Interviewer: The target is a bacterial CopG family transcriptional regulator: MDIDRAMVSPGSVFATPAEVCNSSELTLEQKVEILRRWEYDARELQVAADENMAGGEAVSLEDVLAALHQLGDGAGPSTPIKQ

The starting antibody Fv, numbered sequentially along each chain, is: VH: EVQLVQSGAEVKKPGASVKVSCKASGYTSDEDYVYWVRQAPGQGLEWIGEILIVVDLKNFNEKFKSRATLTVDTSTSTAYLELSSLRSEDTAVYYCAREQLRTYWGQGTLVTVSS VL: DIQMTQSPSSLSASVGDRVTITCKASQNISKKLAWFQQKPGKAPKGLIYSASKLQSGVPSRFSGSGSGTDFTLTISSLQPEDFATYYCQQSFSRPRTFGQGTKVEIK

Structure prediction before any mutation:
Amino acid sequence: MDIDRAMVSPGSVFATPAEVCNSSELTLEQKVEILRRWEYDARELQVAADENMAGGEAVSLEDVLAALHQLGDGAGPSTPIKQ
Amino acid sequence: EVQLVQSGAEVKKPGASVKVSCKASGYTSDEDYVYWVRQAPGQGLEWIGEILIVVDLKNFNEKFKSRATLTVDTSTSTAYLELSSLRSEDTAVYYCAREQLRTYWGQGTLVTVSS
Amino acid sequence: DIQMTQSPSSLSASVGDRVTITCKASQNISKKLAWFQQKPGKAPKGLIYSASKLQSGVPSRFSGSGSGTDFTLTISSLQPEDFATYYCQQSFSRPRTFGQGTKVEIK
């Protein structure tokens, strides 16, 4: 897979946030980073929908947050991981 | 649409700790980030760290991670930054910000560290 | 860490002038860039999010553009209340980082 593209445009590489968690080609750090960037994209879609600018994507912010929670880490190695 | 009100100015001696509060009012969401920024006199903005409230996930600037503690009390909509082992270089205005994409800022809290 | 470099560091302009400020990222940050305005003694104020989207209540004379590494804030007709320092901020990677600021002064 194109990891650089996944970092910039996660939804163009993965169909769902859960696919990021299940990838055998990514390190834990890469999974967290991809999902955090997807979180930003999901927020953009949420704002666009509020402004009547339909985005057309099915992935919700809730789905991305659930995937981050599944990994148990959104803060990096020096911060406690929360279960 | 959200207002952030921070606690008042603090004067501390080197080696002490300070705890700055940031109370949100108006429309808020637990899906927001709360983050902290400081600005030393005549200087630019320096990001300290954040909490993504709903999952209690934290990120820190490496410079501060050993001395900074970030917490949120969701029952009072109040975020806290605690900074320990203060030095004169920590003299700055400390701002909280609340962000989903749009960013809203508190009024700032001056922390002066002097002997 | 992603470094954000603003140009110029300061400028002098007159009311009515078109002002352009640039921000360059040390690596591709997509459109994950915000612009803030700060007046002396005041907290920063959000102007632009997602590189080009105007925050609510911000005058339409402000606009943002760019993607990847090169970004621009434009004030189409400078007003007296626009004399301030402007910062860009990236949120592509943590730590979030700011540019060093651009001070816009009266000529």
């Amino acid at each position: 897979m194109d990891i650089d593209r996944a970092m910039v445009s996660p939804g163009s590489v993965f169909a769902t946030p859960a696919e990021v968690c299940n990838s055998s080609e990514l390190t834990l750090e890469q999974k967290v980073e991809i999902l955090r960037r997807w979180e930003y994209d999901a927020r953009e879609l949420q704002v666009a929908a509020d402004e009547n600018m339909a985005g057309g994507e099915a992935v919700s912010l809730e789905d991305v947050l659930a995937a981050l929670h599944q990994l148990g880490d959104g803060a990096g190695p020096s911060t406690p991981i929360k279960q | 649409e959200v207002q952030l009100v921070q606690s008042g100015a603090e004067v501390k001696k080197p080696g002490a700790s300070v705890k700055v509060s940031c109370k949100a009012s108006g429309y808020t969401s637990d899906e927001d980030y709360v983050y902290w920024v400081r600005q030393a006199p005549g200087q630019g903005l320096e990001w300290i760290g954040e909490i993504l409230i709903v999952v209690d996930l934290k990120n820190f600037n490496e410079k501060f991670k050993s001395r900074a503690t970030l917490t949120v009390d969701t029952s009072t909509s109040t975020a806290y930054l605690e900074l320990s082992s203060l030095r004169s270089e920590d003299t700055a205005v400390y701002y909280c910000a609340r962000e989903q994409l749009r960013t809203y800022w508190g009024q700032g809290t001056l922390v002066t560290v002097s002997s | 860490d992603i470094q954000m470099t603003q140009s110029p560091s300061s400028l002098s302009a007159s009311v009515g002038d078109r002002v352009t400020i640039t921000c360059k990222a040390s690596q591709n940050i997509s459109k994950k860039l915000a612009w803030f305005q700060q007046k002396p003694g005041k907290a920063p104020k959000g102007l632009i999010y997602s590189a080009s989207k105007l925050q609510s209540g911000v005058p339409s004379r402000f606009s943002g553009s760019g993607s990847g590494t090169d970004f621009t804030l434009t004030i189409s007709s400078l007003q007296p209340e626009d004399f301030a320092t402007y910062y860009c901020q990236q949120s592509f990677s943590r730590p979030r980082t700011f540019g060093q600021g651009t001070k816009v002064e009266i000529k």

Designer: All structures and binding effects here are computed, and none has been tested experimentally.

Interviewer: What does light K32Y, in CDR-L1, do?

Designer: It is predicted to improve binding and becomes the baseline. Tyrosine keeps the packing against target R37 and Y40, trading a salt bridge to D41 for a hydrogen bond. The pose shifts, and light K31 pairs with target D41 and E44, so the design may gain an aromatic surface while a neighbor supplies the charge.

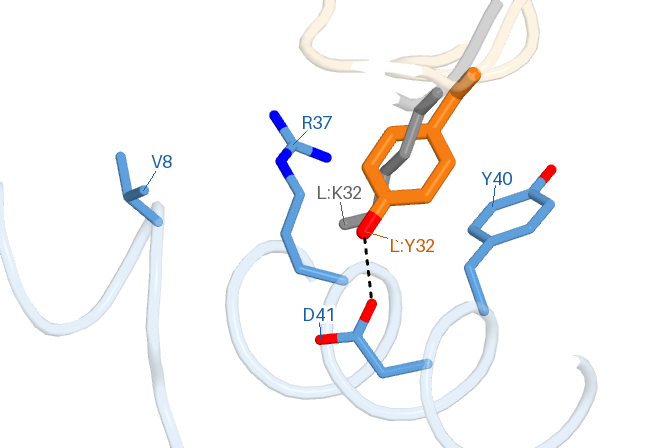
Light K32Y by target R37, Y40 and D41, with the old side chain gray, the new orange and target residues blue. Each close-up shows one of several predicted models, with close polar atoms joined by dashes; the text goes by what most predictions agree on, which may be fewer bonds.

Interviewer: What about heavy L101V and R102Q, in CDR-H3, with light Y32Q?

Designer: Predicted binding is about the same, so the baseline stays. Valine keeps target R43 but exchanges Y40 and E44 for V47, heavy Q102 makes no lasting contact, and light Q32 retains only target Y40. As the pose moves, heavy L52 and V55 settle against target L65, perhaps offsetting the losses.

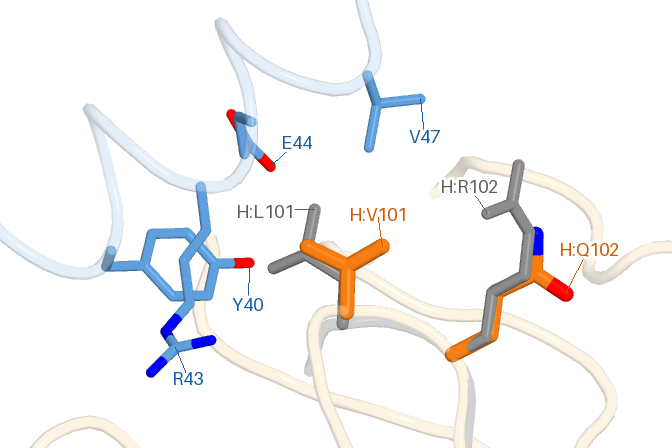
Heavy L101V and R102Q by target Y40, R43, E44 and V47.

Interviewer: And heavy L52E, in CDR-H2, with the framework edit light Y49V?

Designer: The pair is predicted to impair binding greatly. Heavy L52 grazes target R43, L65 and L68, and light Y49 grazes target V47, but the variant cannot be placed reliably. A charge near those leucines may be costly, though either edit could be responsible.

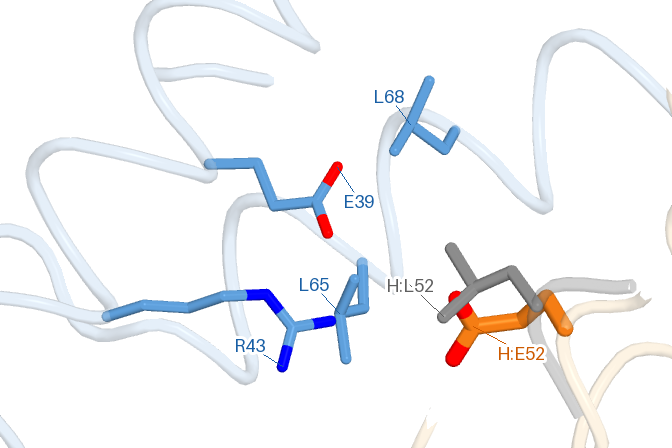
Heavy L52E, overlaid on the baseline pose, by target E39, R43, L65 and L68.

Interviewer: How do heavy Y33F, in CDR-H1, and heavy D56F, in CDR-H2, fare?

Designer: They are predicted to impair binding. Without its hydroxyl, heavy residue 33 loses hydrogen bonds to target R36 and E39, while heavy residue 56 has no stable contact either way. The altered pose also brings heavy E31 near the like charge of target E39, so the lost bonds need not be the cause.

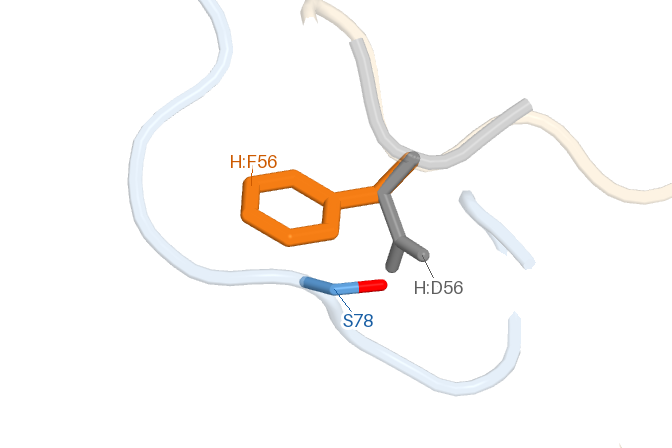
Heavy D56F by target S78, with the old binder overlaid on the new pose.

Interviewer: What happens with heavy L101S and, in CDR-L3, light F92E?

Designer: Impaired binding is predicted. The small, polar serine gives up leucine's packing on target Y40, R43 and E44. Glutamate replaces packing and a backbone hydrogen bond at target R37 with a salt bridge, but lies near target E33. Lost packing and repulsion may both contribute.

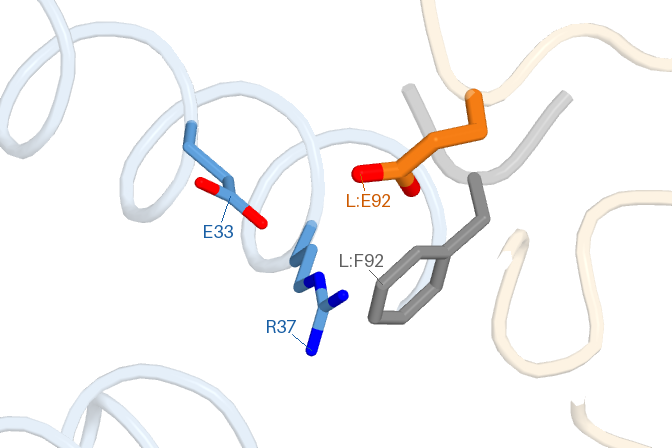
Light F92E by target E33 and R37.

Interviewer: And heavy V55I alone, in CDR-H2?

Designer: It leaves predicted binding essentially unchanged and is not kept. Both side chains rest against target H69, and the extra carbon finds no new partner.

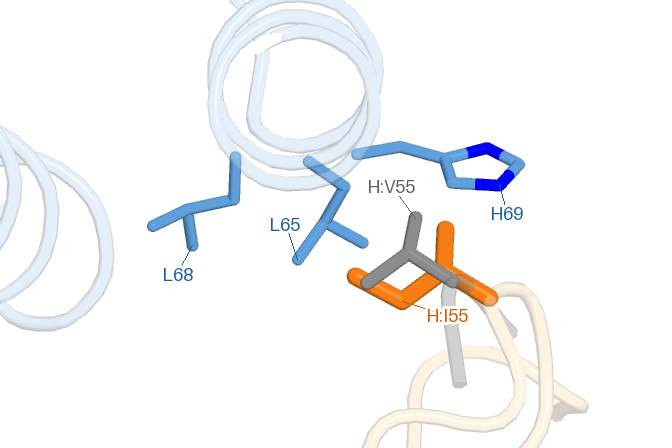
Heavy V55I by target L65, L68 and H69.

Interviewer: Suppose heavy V55I comes with heavy E31K and Y33I, both in CDR-H1?

Designer: Together they are predicted to improve binding greatly, and all three enter the baseline. Lysine keeps the backbone hydrogen bond to target R43 and the packing on L65, adding contact with L61 and a salt bridge to E62. Heavy I33 gives up tyrosine's hydrogen bonds, and heavy I55 now reaches target L68. In the shifted pose, heavy E50 and L57 engage target R36, and heavy L52 meets target L65. Lysine plausibly suits a patch of leucines beside an acid, but no single edit can take the credit.

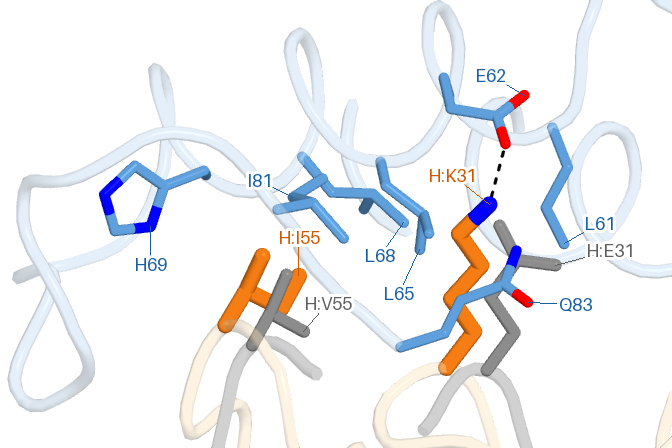
Heavy E31K and V55I by target L61, E62, L65, L68 and H69.

Interviewer: What follows from heavy I55T with light Y32H?

Designer: This variant is predicted to impair binding severely. The pose changes, and neither new residue holds a contact. Heavy residue 55 leaves target L68 and H69, and light residue 32 leaves target R37, Y40 and D41. Smaller, more polar side chains may cover these patches poorly.

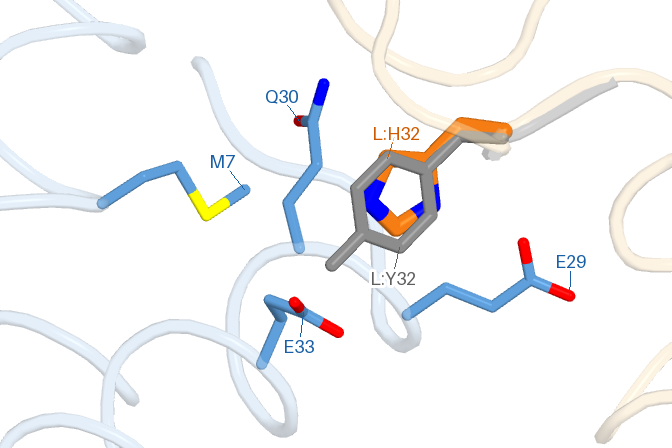
Light Y32H by target M7, E29, Q30 and E33, with the old binder overlaid on the new pose.

Interviewer: And light Y32W by itself?

Designer: It is predicted to impair binding sharply. Tryptophan lies against target Y40, D41 and E44 but lacks tyrosine's hydrogen bonds to D41 and the R37 backbone. Light K31 also loses its salt bridge to target D41. Tyrosine's size and hydroxyl seem to matter beyond aromatic character.

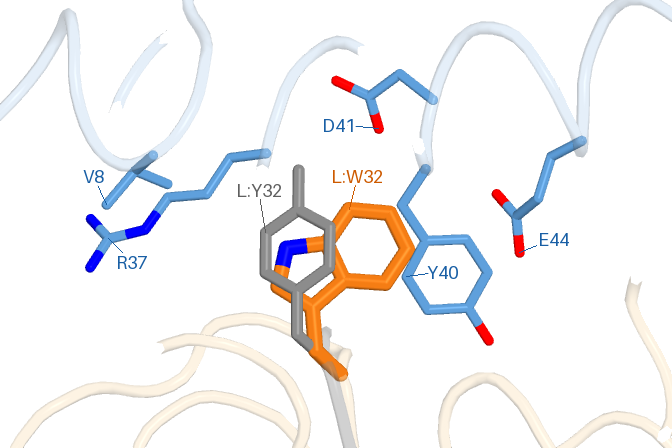
Light Y32W by target R37, Y40, D41 and E44.

Interviewer: What of heavy L52R and L57V, in CDR-H2, with light S93L, in CDR-L3?

Designer: A large impairment is predicted. In the baseline, heavy L52 and L57 lean on target L65 and R36 respectively, and light S93 brushes target R37. The variant has no trustworthy pose, so lost hydrophobic packing is only a possible explanation.

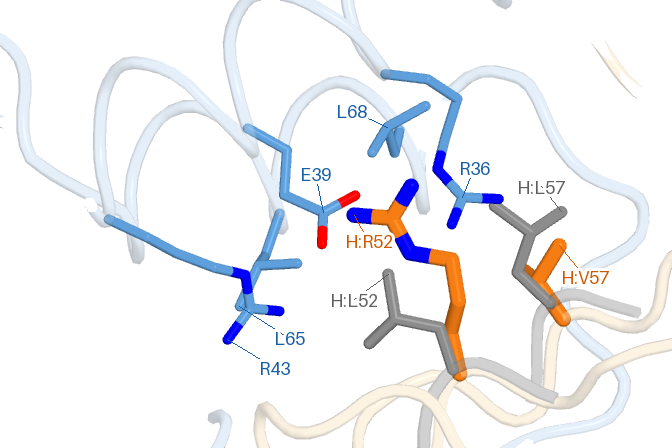
Heavy L52R and L57V, overlaid on the baseline pose, by target R36, R43 and L65.

Interviewer: How about heavy L52H with light S50K, in CDR-L2?

Designer: These too are predicted to impair binding greatly. They replace the leucine on target L65 and a serine that hydrogen-bonds to target Y40 and E44. The placement is too uncertain to read new contacts, as in both earlier variants changing heavy L52. That suggests the leucine matters, though none isolates it.

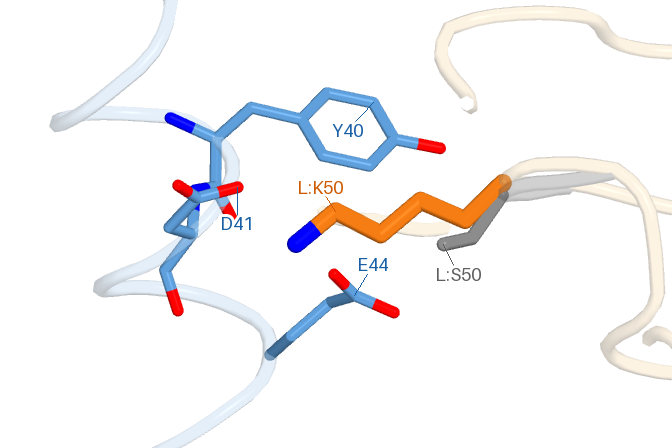
Light S50K, overlaid on the baseline pose, by target Y40, D41 and E44.

Interviewer: And heavy I33L with heavy E50D, in CDR-H2?

Designer: Though chemically modest, they are predicted to impair binding severely. Heavy I33 only skims the target, while heavy E50 forms a salt bridge with target R36. Aspartate may be too short for it, but there is no dependable pose to check.

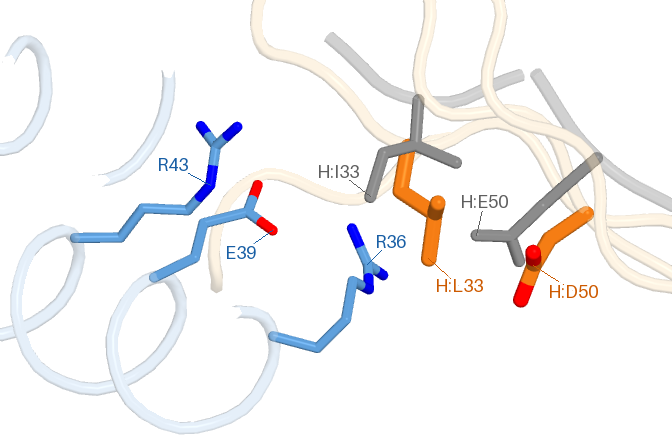
Heavy I33L and E50D by target R36, E39 and R43.

Interviewer: What does light Y49S do in the framework?

Designer: It is predicted to impair binding greatly. Tyrosine hardly contacts target Y40, and serine gains a hydrogen bond to E44. Yet heavy L101 and light K31 both lose their hold on target E44, and heavy Q100 loses its backbone hydrogen bond to target R43. The ring may support the surrounding loops.

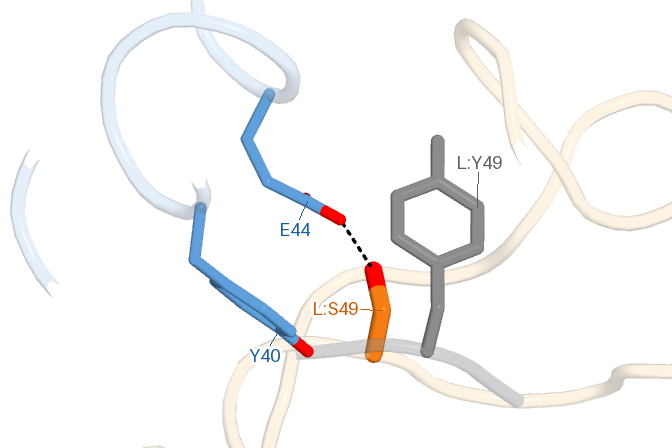
Light Y49S by target Y40 and E44.

Interviewer: What about light Y32M, S50K and F92D together?

Designer: Predicted binding is strongly impaired. Methionine keeps only target Y40. Lysine forms salt bridges with target D41 and E44, but light K31 loses its own. Aspartate pairs with target R37, yet gives up phenylalanine's packing and sits near target E33. The new charge pairs apparently cannot repay these losses.

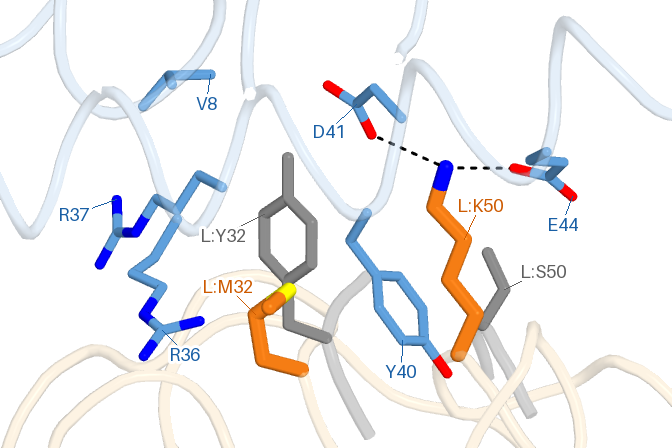
Light Y32M and S50K by target R37, Y40, D41 and E44.

Interviewer: And heavy N59S, in CDR-H2?

Designer: Little change in binding is predicted, and the baseline stands. The shorter serine loses the hydrogen bond to target R36, and light Y32 loses its bond to the target R37 backbone. Both bonds appear dispensable here.

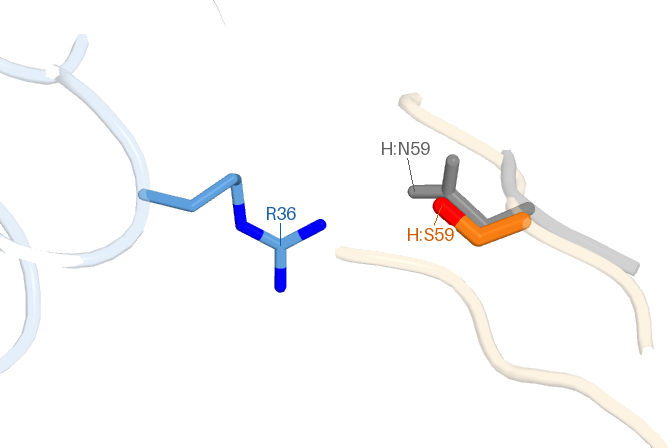
Heavy N59S by target R36.

Interviewer: How do heavy I55W and D56G fare?

Designer: They are predicted to impair binding greatly. Tryptophan keeps target H69 but swaps L68 for L65, while glycine just brushes target I81. Heavy L57 and N59 both let go of target R36. Added bulk or backbone flexibility may disturb the loop.

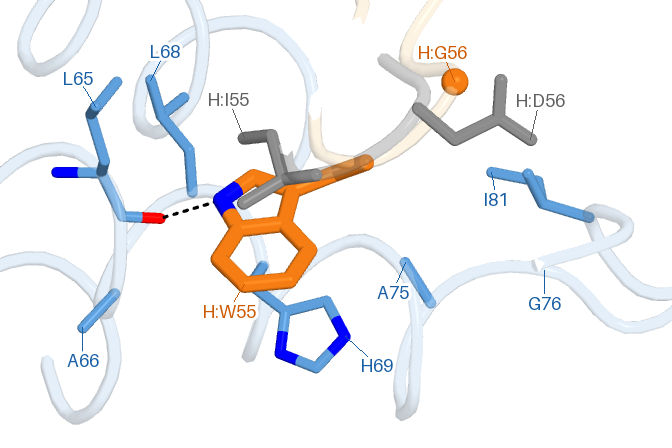
Heavy I55W and D56G by target L65, L68, H69 and I81.

Interviewer: What about light S50G with light S91G, in CDR-L3?

Designer: The pair is predicted to impair binding. Light G50 keeps the backbone hydrogen bond to target Y40 but loses the packing there and the hydrogen bond to E44. Light residue 91 loses a faint contact with target Y40. The missing side chains, or looser loops, could explain it.

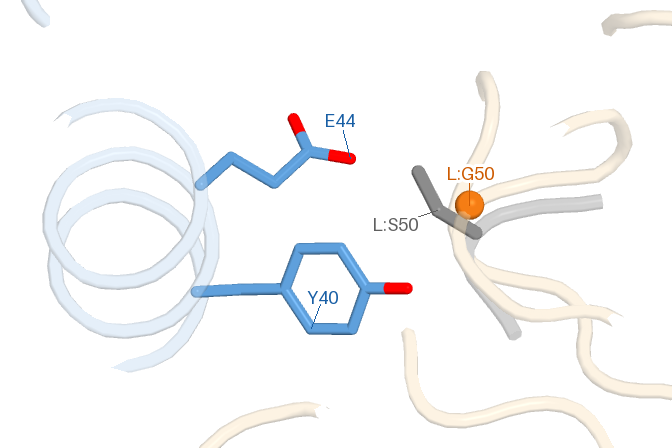
Light S50G by target Y40 and E44.

Interviewer: And heavy D30N, in CDR-H1, with heavy L101I?

Designer: This variant is predicted to improve binding and becomes the baseline. Isoleucine keeps target R43, E44 and V47 and adds Y40. Heavy I33 now rests on target R43, and heavy R102 forms a salt bridge with target E51. Isoleucine's branching may fit better. Heavy residue 30 has no persistent contact before or after, but removing its charge could also contribute.

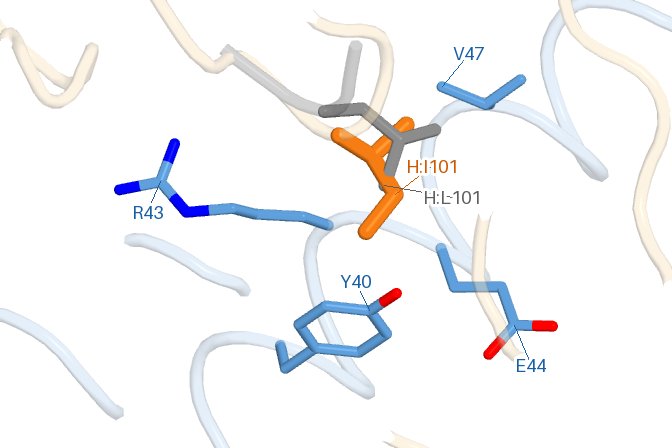
Heavy L101I by target Y40, R43, E44 and V47.

Interviewer: Which design is best overall?

Designer: That one, carrying light K32Y and heavy D30N, E31K, Y33I, V55I and L101I. Together these edits are predicted to improve binding greatly over the start, with a confidently modeled interface. Its sequence is: VH: EVQLVQSGAEVKKPGASVKVSCKASGYTSNKDIVYWVRQAPGQGLEWIGEILIVIDLKNFNEKFKSRATLTVDTSTSTAYLELSSLRSEDTAVYYCAREQIRTYWGQGTLVTVSS VL: DIQMTQSPSSLSASVGDRVTITCKASQNISKYLAWFQQKPGKAPKGLIYSASKLQSGVPSRFSGSGSGTDFTLTISSLQPEDFATYYCQQSFSRPRTFGQGTKVEIK

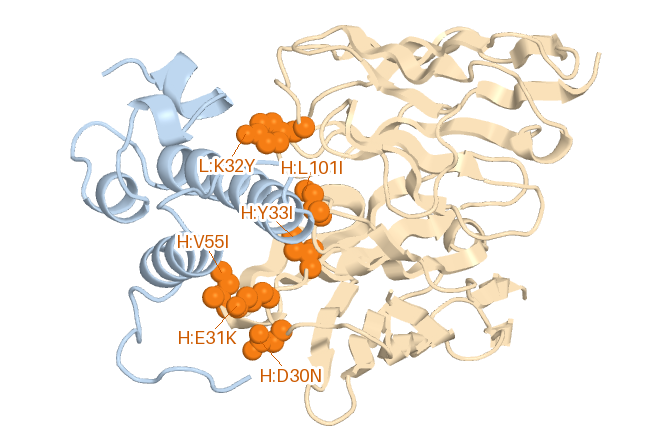
The final complex, with the target pale blue, the binder pale orange and side chains that differ from the start as orange spheres.

Interviewer: What does this target want from a binder?

Designer: The predictions favor covering two helical patches. Along target R36 to E51, they favor tyrosine at light 32 for packing and hydrogen bonding, phenylalanine at light 92, serine at light 50 and a hydrophobic side chain such as isoleucine at heavy 101. Complementary charges surround these: heavy E50 for target R36, light K31 for target D41 and E44, and heavy R102 for target E51. Along target L61 to H69, they favor lysine at heavy 31 and medium-sized aliphatic residues at heavy 52 and 55.

They argue most directly against tryptophan at light 32 and serine in place of light Y49. Combined edits also caution against polar residues at heavy 52, 55 and 101, tryptophan at heavy 55, and acids at light 92 near target E33. Added salt bridges seem to help when the packing around them is preserved.